Nanobody edits against a PemK-like, MazF-like toxin

A tryptophan on a beta strand was the most distinctive residue of this site on a PemK-like, MazF-like toxin from a type II toxin-antitoxin system. Nearby lay two aspartates and a loop carrying an arginine and two glycines.

Target: MTDEDPVYDRGDVVYGDDPFKGEEDARPWVIISNHGDKPFHGEQYIALTLTTKSWMDGLIEIPETAWIRGGTPDKSRIVPWGVQSIDADDIEFWQGTVDEQILDEAIAALIDEIADETTVDEDN

Starting nanobody: QVQLVESGGGLVQAGGSLRLSCAASGSTFSILEMGWYRQAPGKQRELVAAITLGGRTEYADSVKGRFTISRGNAKNTVYLQMNSLSVEDTAVYYCAAAVRSKRRPGWGEESYQYWGQGTQVTVSS

Predicted complex (target, then binder):
């Protein structure tokens, strides 16, 4: 079995080009899409960008203990509204994998950014 | 390219302690993991401890509770604190580094592209 063209899974953090800024501005992305029998898995991924900036509300910190493998040199935060579809060909390298708990938190935050406010129960 | 230089090896009596250091230089920004392997005479080289850039550590069962791997402030240096040493710990200890690539690294030594020259640790009874 050859590993020349890896298939990434949800929770993998990769470094790749920003679709709107091109190759000069490669940045880290956490993959949130499921794999398996999905039509474009391995070719495209749904991902959230990471940032080292901390001045925005709503960012999700990645604690040191949340890295299963790899990591980033500086403290990184997941941007829940920074969602993109990423072409596998634009991925330069694998940077790490975060645990399921931080990933579930990020996905919940993304959903909260796009949910209709009339469907949110404050008690939940 | 990455160069690794070990230090801190030597002769120590059983029950004693020793601290190994490994300094990385060159293209260190690409390093994702660093670890220590050891090879005793007539045996295959085996993992002792590894630490990821994110801080997760792994240890061989034979050293858990006695050895501690840690990293320096710039994350270009790793240390191996070895306590309660016994003659079975006698070996050449190698520092190794895995650098980032498209592939998720495996758990074996083939995932480490750069190796130091090794430092001898000898535990006398």

However reasonable they sound, the structures and binding effects here were all computed, never measured. Numbering ran sequentially along each chain, with no antibody scheme. Every edit was to the binder, and each mutant was built on and compared with the current lead, initially the starting nanobody.

1. Arg100Tyr, Lys102Gln and Pro105Asp came out far behind in the prediction. The original CDR3 residues had contacted target Tyr8, Arg69 and the Phe93 to Gln95 strand. The mutant could not be placed reliably, leaving the cause open.

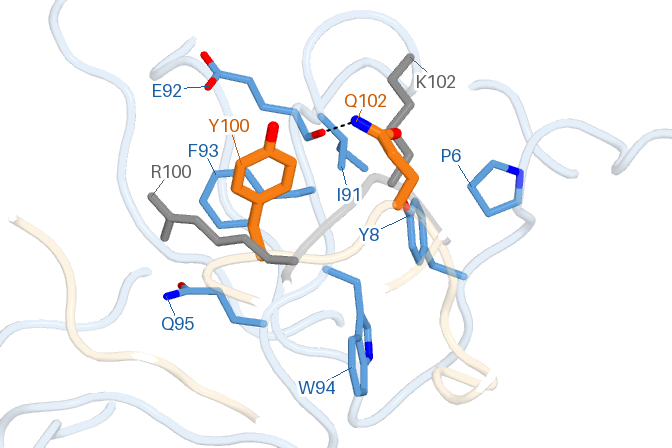
Lys102Gln and Arg100Tyr near target Tyr8, Phe93 and Gln95, with old side chains gray, new ones orange and target residues blue. Each close-up shows one of several predicted models, with close polar atoms joined by dashes; some don't hold up in repeat predictions, and the text doesn't count them.

2. Glu33Trp, Arg100Ile and Pro105Tyr ranked far lower. No dependable complex emerged, but tryptophan could not have kept the salt bridge from CDR1 Glu33 to target Arg69, one possible cost.

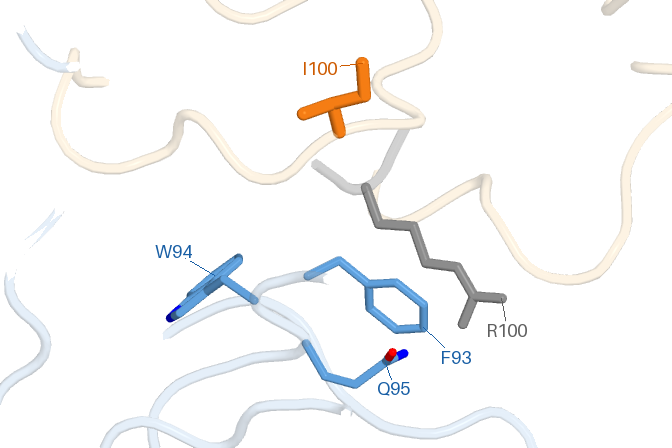
Arg100Ile, overlaid on the earlier pose, beside target Phe93, Trp94 and Gln95.

3. Leu53Phe, Arg56Met and Pro105Glu made a poorer predicted binder. In CDR2, Phe53 lost contact with target Gly71, and Met56 lacked arginine's hydrogen bond to the target Ile68 backbone. Glu105 kept a backbone bond to target Arg69 but not proline's packing against Arg69 and Trp94. A few new contacts elsewhere apparently did not compensate.

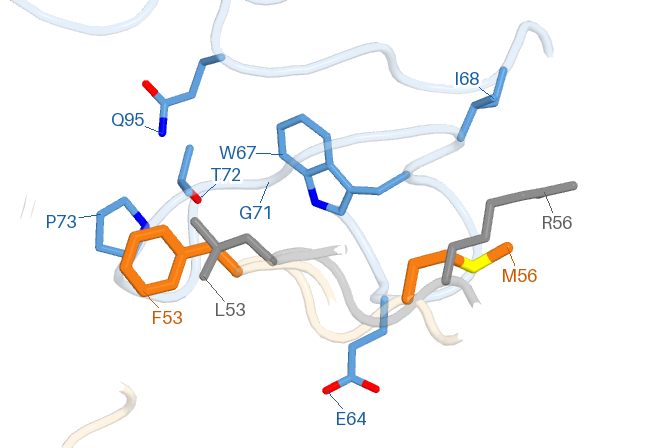
Leu53Phe and Arg56Met with target Ile68, Gly71 and Pro73.

4. Thr52Ile, Ser101Thr and Gly106Pro ranked higher and became the current lead. In CDR2, Ile52 traded a hydrogen bond to target Gly70 for nonpolar contact with Trp67, while binder Leu53 gained a backbone bond to that glycine. The two CDR3 positions kept their backbone bonds to target Trp94 and Arg69. A closer loop fit may have helped, but no edit was tested alone.

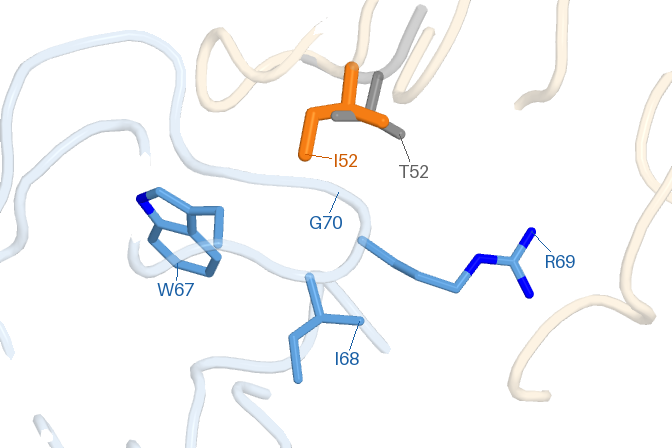
Thr52Ile beside target Trp67 through Gly70.

5. Ile52Thr and Pro106Thr ranked about level with the current lead, which stayed. Thr52 regained its bond to target Gly70 but left Trp67 and Arg69, and Thr106 preserved the backbone bond to target Arg69. Neither isoleucine nor proline seemed essential here.

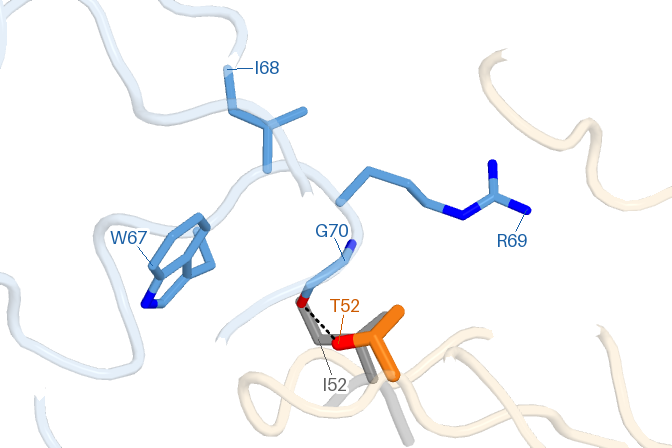
Ile52Thr with target Trp67, Arg69 and Gly70.

6. With Arg56His, Arg100Lys and Arg104Ser, the mutant fell far behind in the prediction. Arg56 had bonded to the backbone of target Thr65 and Trp67, and CDR3 Arg104 had formed salt bridges with target Asp9 and Asp12 while resting on Trp94. Short, neutral serine could hardly replace that, though the new geometry was too uncertain to check.

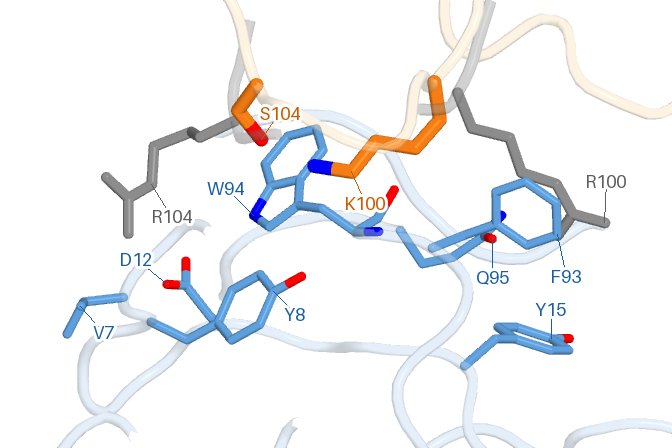
Arg100Lys and Arg104Ser, overlaid on the earlier pose, near target Asp12, Phe93 and Trp94.

7. Leu32Gln, Gly54His and Arg100Met gave a much poorer predicted binder. His54 reached target Glu64 and Gly71, but binder positions 53 and 54 both lost their backbone bonds to target Gly70, suggesting that the added bulk displaced CDR2. Gln32 swapped packing on target Gln95 for a hydrogen bond, and Met100 did the reverse.

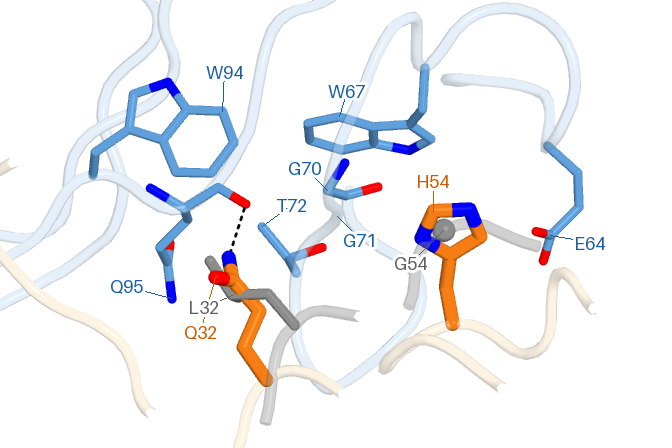
Gly54His and Leu32Gln among target Glu64, Gly70, Trp94 and Gln95.

8. Leu32Ile and Ile52Thr left the ranking essentially unchanged and were not kept. Ile32 held on to target Trp94 but not Gln95. Thr52 again exchanged contact with target Trp67 for a bond to Gly70, seemingly an even trade.

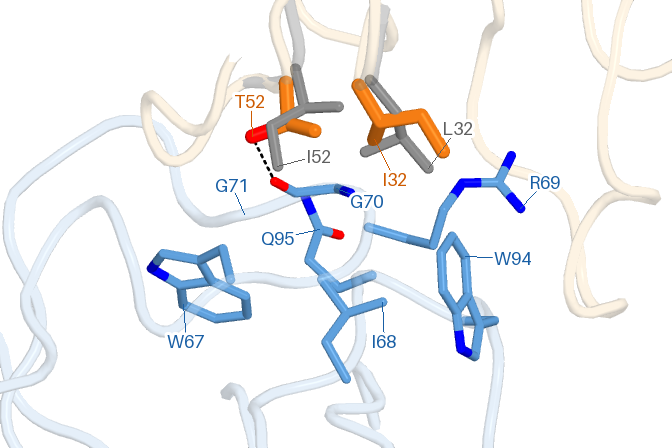
Ile52Thr and Leu32Ile with target Trp67, Gly70 and Trp94.

9. Ser30Ile and Trp107Pro came out ahead in the prediction, and both were carried forward. In CDR1, Ser30 had lacked a stable partner, whereas Ile30 lay against target Pro73. Pro107 only grazed target Arg69, which also lost its bond to binder Pro106. The new hydrophobic contact or a stiffer CDR3 may have outweighed those losses.

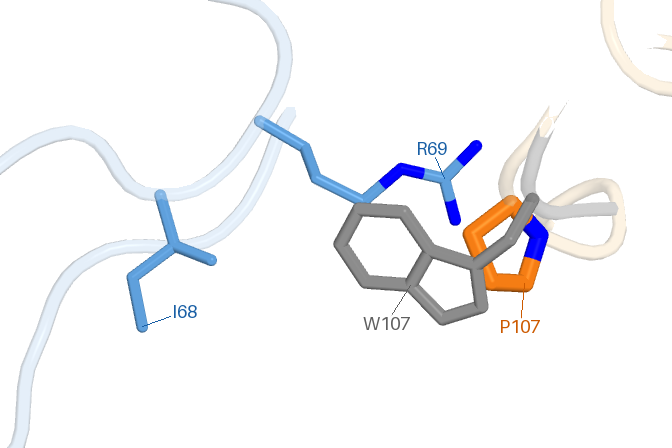
Trp107Pro beside target Ile68 and Arg69.

10. Ile52Leu and Arg100Ile ranked lower. Leu52 still covered target Trp67 and Arg69, and Ile100 kept target Phe93 but lost the hydrogen bond to Gln95. Binder Ile30 also slipped off target Pro73. These small shifts did not single out a cause.

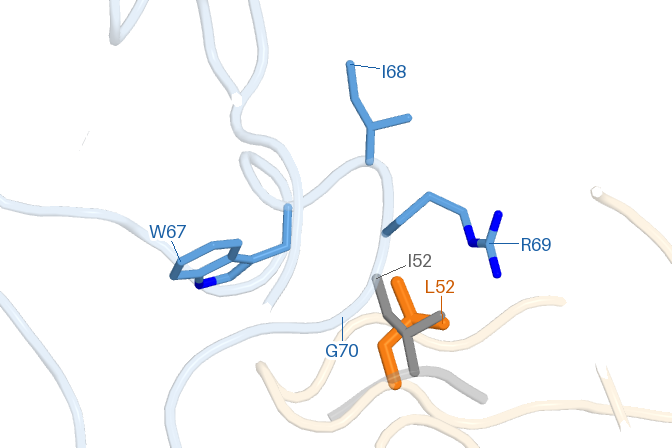
Ile52Leu against target Trp67 through Gly70.

11. Leu32Asp, Gly54Lys and Pro107Asn produced a far poorer predicted binder, with no trustworthy bound structure. Leu32 had touched target Gly70, Trp94 and Gln95, and Gly54 had paired with the target Gly70 backbone. Charged side chains plausibly suited neither close-packed spot.

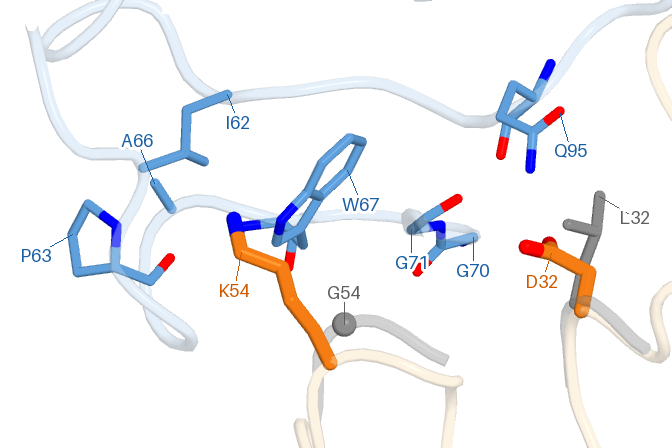
Gly54Lys and Leu32Asp, overlaid on the earlier pose, near target Trp67, Gly70 and Gln95.

12. Arg100Phe and Arg104Asn ranked far below the current lead. The mutant's placement was unresolved, but asparagine lacked the charge that had paired Arg104 with target Asp9 and Asp12, a likely contributor.

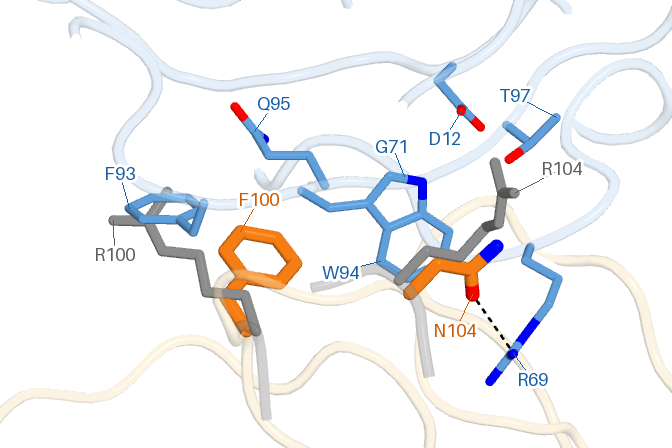
Arg104Asn and Arg100Phe with target Asp12, Phe93 and Trp94.

13. Leu53Ser, Arg100Ile and Lys102Arg finished far behind in the prediction. Arg102 added a salt bridge to target Asp5 and bonds to the Ala88 and Ile91 backbones, while Ile100 lost the bond to target Gln95. Small, polar Ser53 gave up the backbone bond to target Gly70 and nearly all contact along Gly71 to Pro73, perhaps the larger cost.

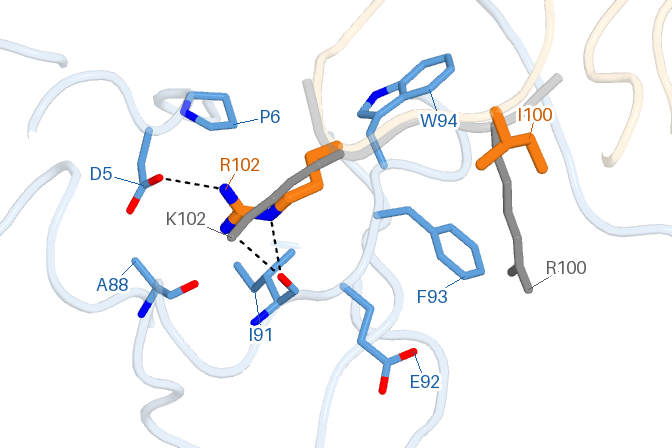
Lys102Arg and Arg100Ile near target Asp5, Ala88, Ile91 and Phe93.

14. Leu32Asn, Leu53His and Thr101Trp ranked much lower. Asn32 made no lasting contact, and His53 retained only target Pro73. Trp101 kept its backbone bond to target Trp94 and added packing there, so suspicion fell on the two polar replacements for leucine.

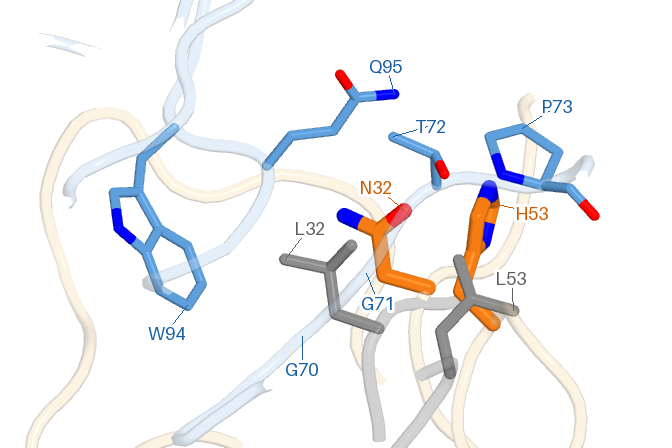
Leu53His and Leu32Asn with target Gly70, Pro73 and Trp94.

15. Ala98Leu, Arg100Pro and Lys102Phe yielded a better predicted binder, which became the current lead. Leu98 reached target Trp94, which alanine had not. Pro100 stayed on target Phe93 without the Gln95 bond, and Phe102 shifted from target Pro6 to Val7 while keeping its backbone bond to Tyr8. Binder Ser111 also gained a bond to target Arg69. Broader nonpolar coverage probably helped, and Arg100 was dispensable in this combination.

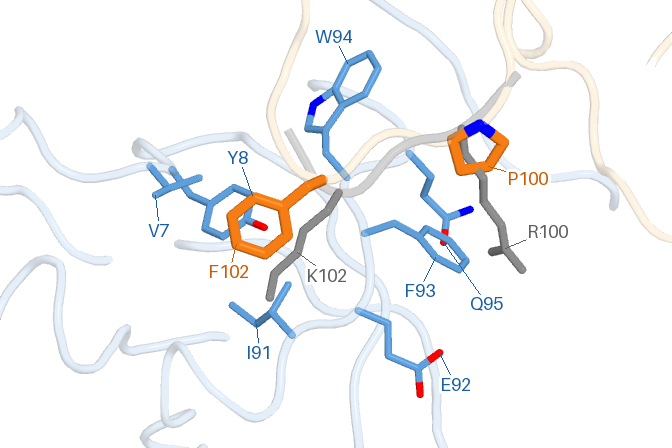
Lys102Phe and Arg100Pro beside target Val7, Tyr8 and Phe93.

16. Pro100Ala, Arg103Glu and Arg104Asn landed far behind in the prediction. Ala100 still met target Phe93, but Glu103 left target Val7, and Asn104 offered hydrogen bonds to target Asp12 and Trp94 in place of two salt bridges. Removing two positive charges and adding a negative one likely suited this acidic patch poorly.

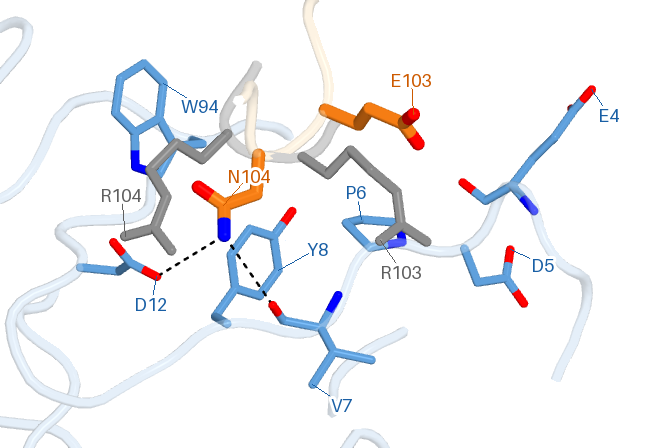
Arg104Asn and Arg103Glu near target Glu4, Val7, Asp12 and Trp94.

17. Thr101Leu, Arg104Val and Pro105Thr ranked lower. All three new residues only brushed the target, losing the salt bridges to its Asp9 and Asp12 and the backbone bonds to its Trp94 and Arg69. CDR3 appeared to settle elsewhere, with binder Arg103 pairing with target Asp89.

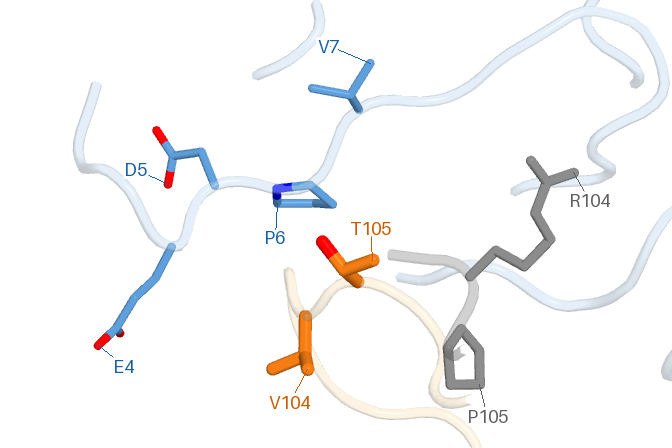
Arg104Val and Pro105Thr near target Glu4 through Val7, with the old binder overlaid on the new pose.

18. Ile52Thr, Phe102Lys and Pro107Trp, all reversions, made a poorer predicted binder. Thr52 lost target Trp67 and Ile68, and Lys102 moved from target Val7 to Pro6. Trp107 lay against target Ile68 and Arg69, but binder Pro105 lost its bond to that arginine. Since Thr52 had been tolerated twice, the other two edits seemed likelier causes.

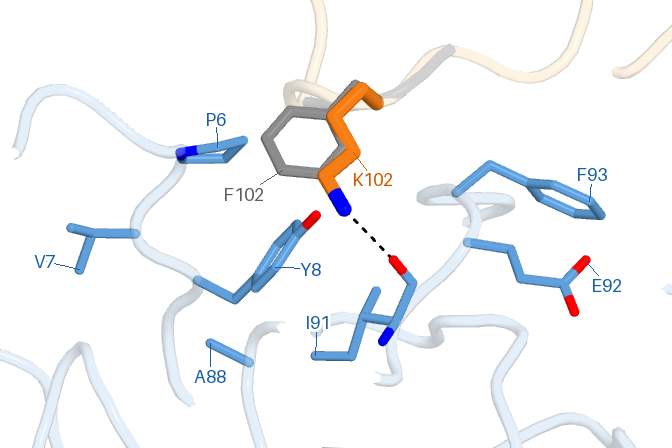
Phe102Lys with target Pro6, Val7, Tyr8 and Ile91.

The best design overall was mutant 15, which ranked far higher than the start and had a confidently predicted interface. It carried Ser30Ile, Thr52Ile, Ala98Leu, Arg100Pro, Ser101Thr, Lys102Phe, Gly106Pro and Trp107Pro.

Final nanobody: QVQLVESGGGLVQAGGSLRLSCAASGSTFIILEMGWYRQAPGKQRELVAAIILGGRTEYADSVKGRFTISRGNAKNTVYLQMNSLSVEDTAVYYCAALVPTFRRPPPGEESYQYWGQGTQVTVSS

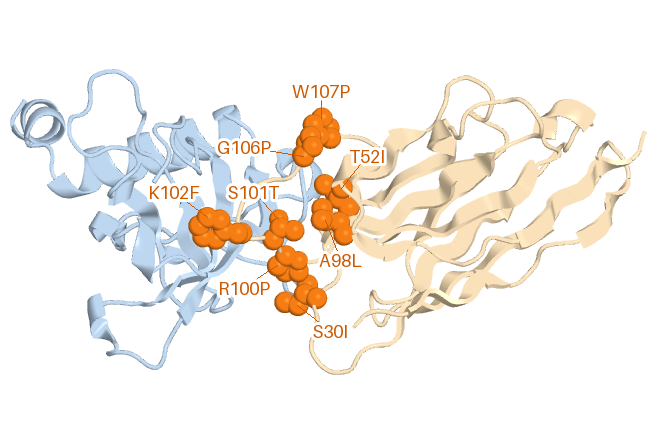
The whole final complex, with the target pale blue, the binder pale orange and side chains that differ from the start as orange spheres.

Because edits always came in groups, the preferences at single positions remained inferences. The predictions favored nonpolar binder residues around the target's aromatic strand: leucine or isoleucine at 32 and leucine at 98 against target Trp94, with Pro105 on the same ring and Pro100 on target Phe93. They also favored binder Phe102 on target Val7, and binder Ile30 and Leu53 on the target loop around Pro73. Binder Gly54 left room for backbone pairing with target Gly70, while position 52 accepted isoleucine or threonine.

Charge was favored where it had a matching partner, with binder Arg104 at target Asp9 and Asp12 and, on thinner evidence, binder Glu33 at target Arg69. The binder changes that the predictions argued against were polar residues at 32 or 53, bulk at 54, replacement of Arg104 or Pro105, and negative charge facing the target's acidic N-terminal stretch.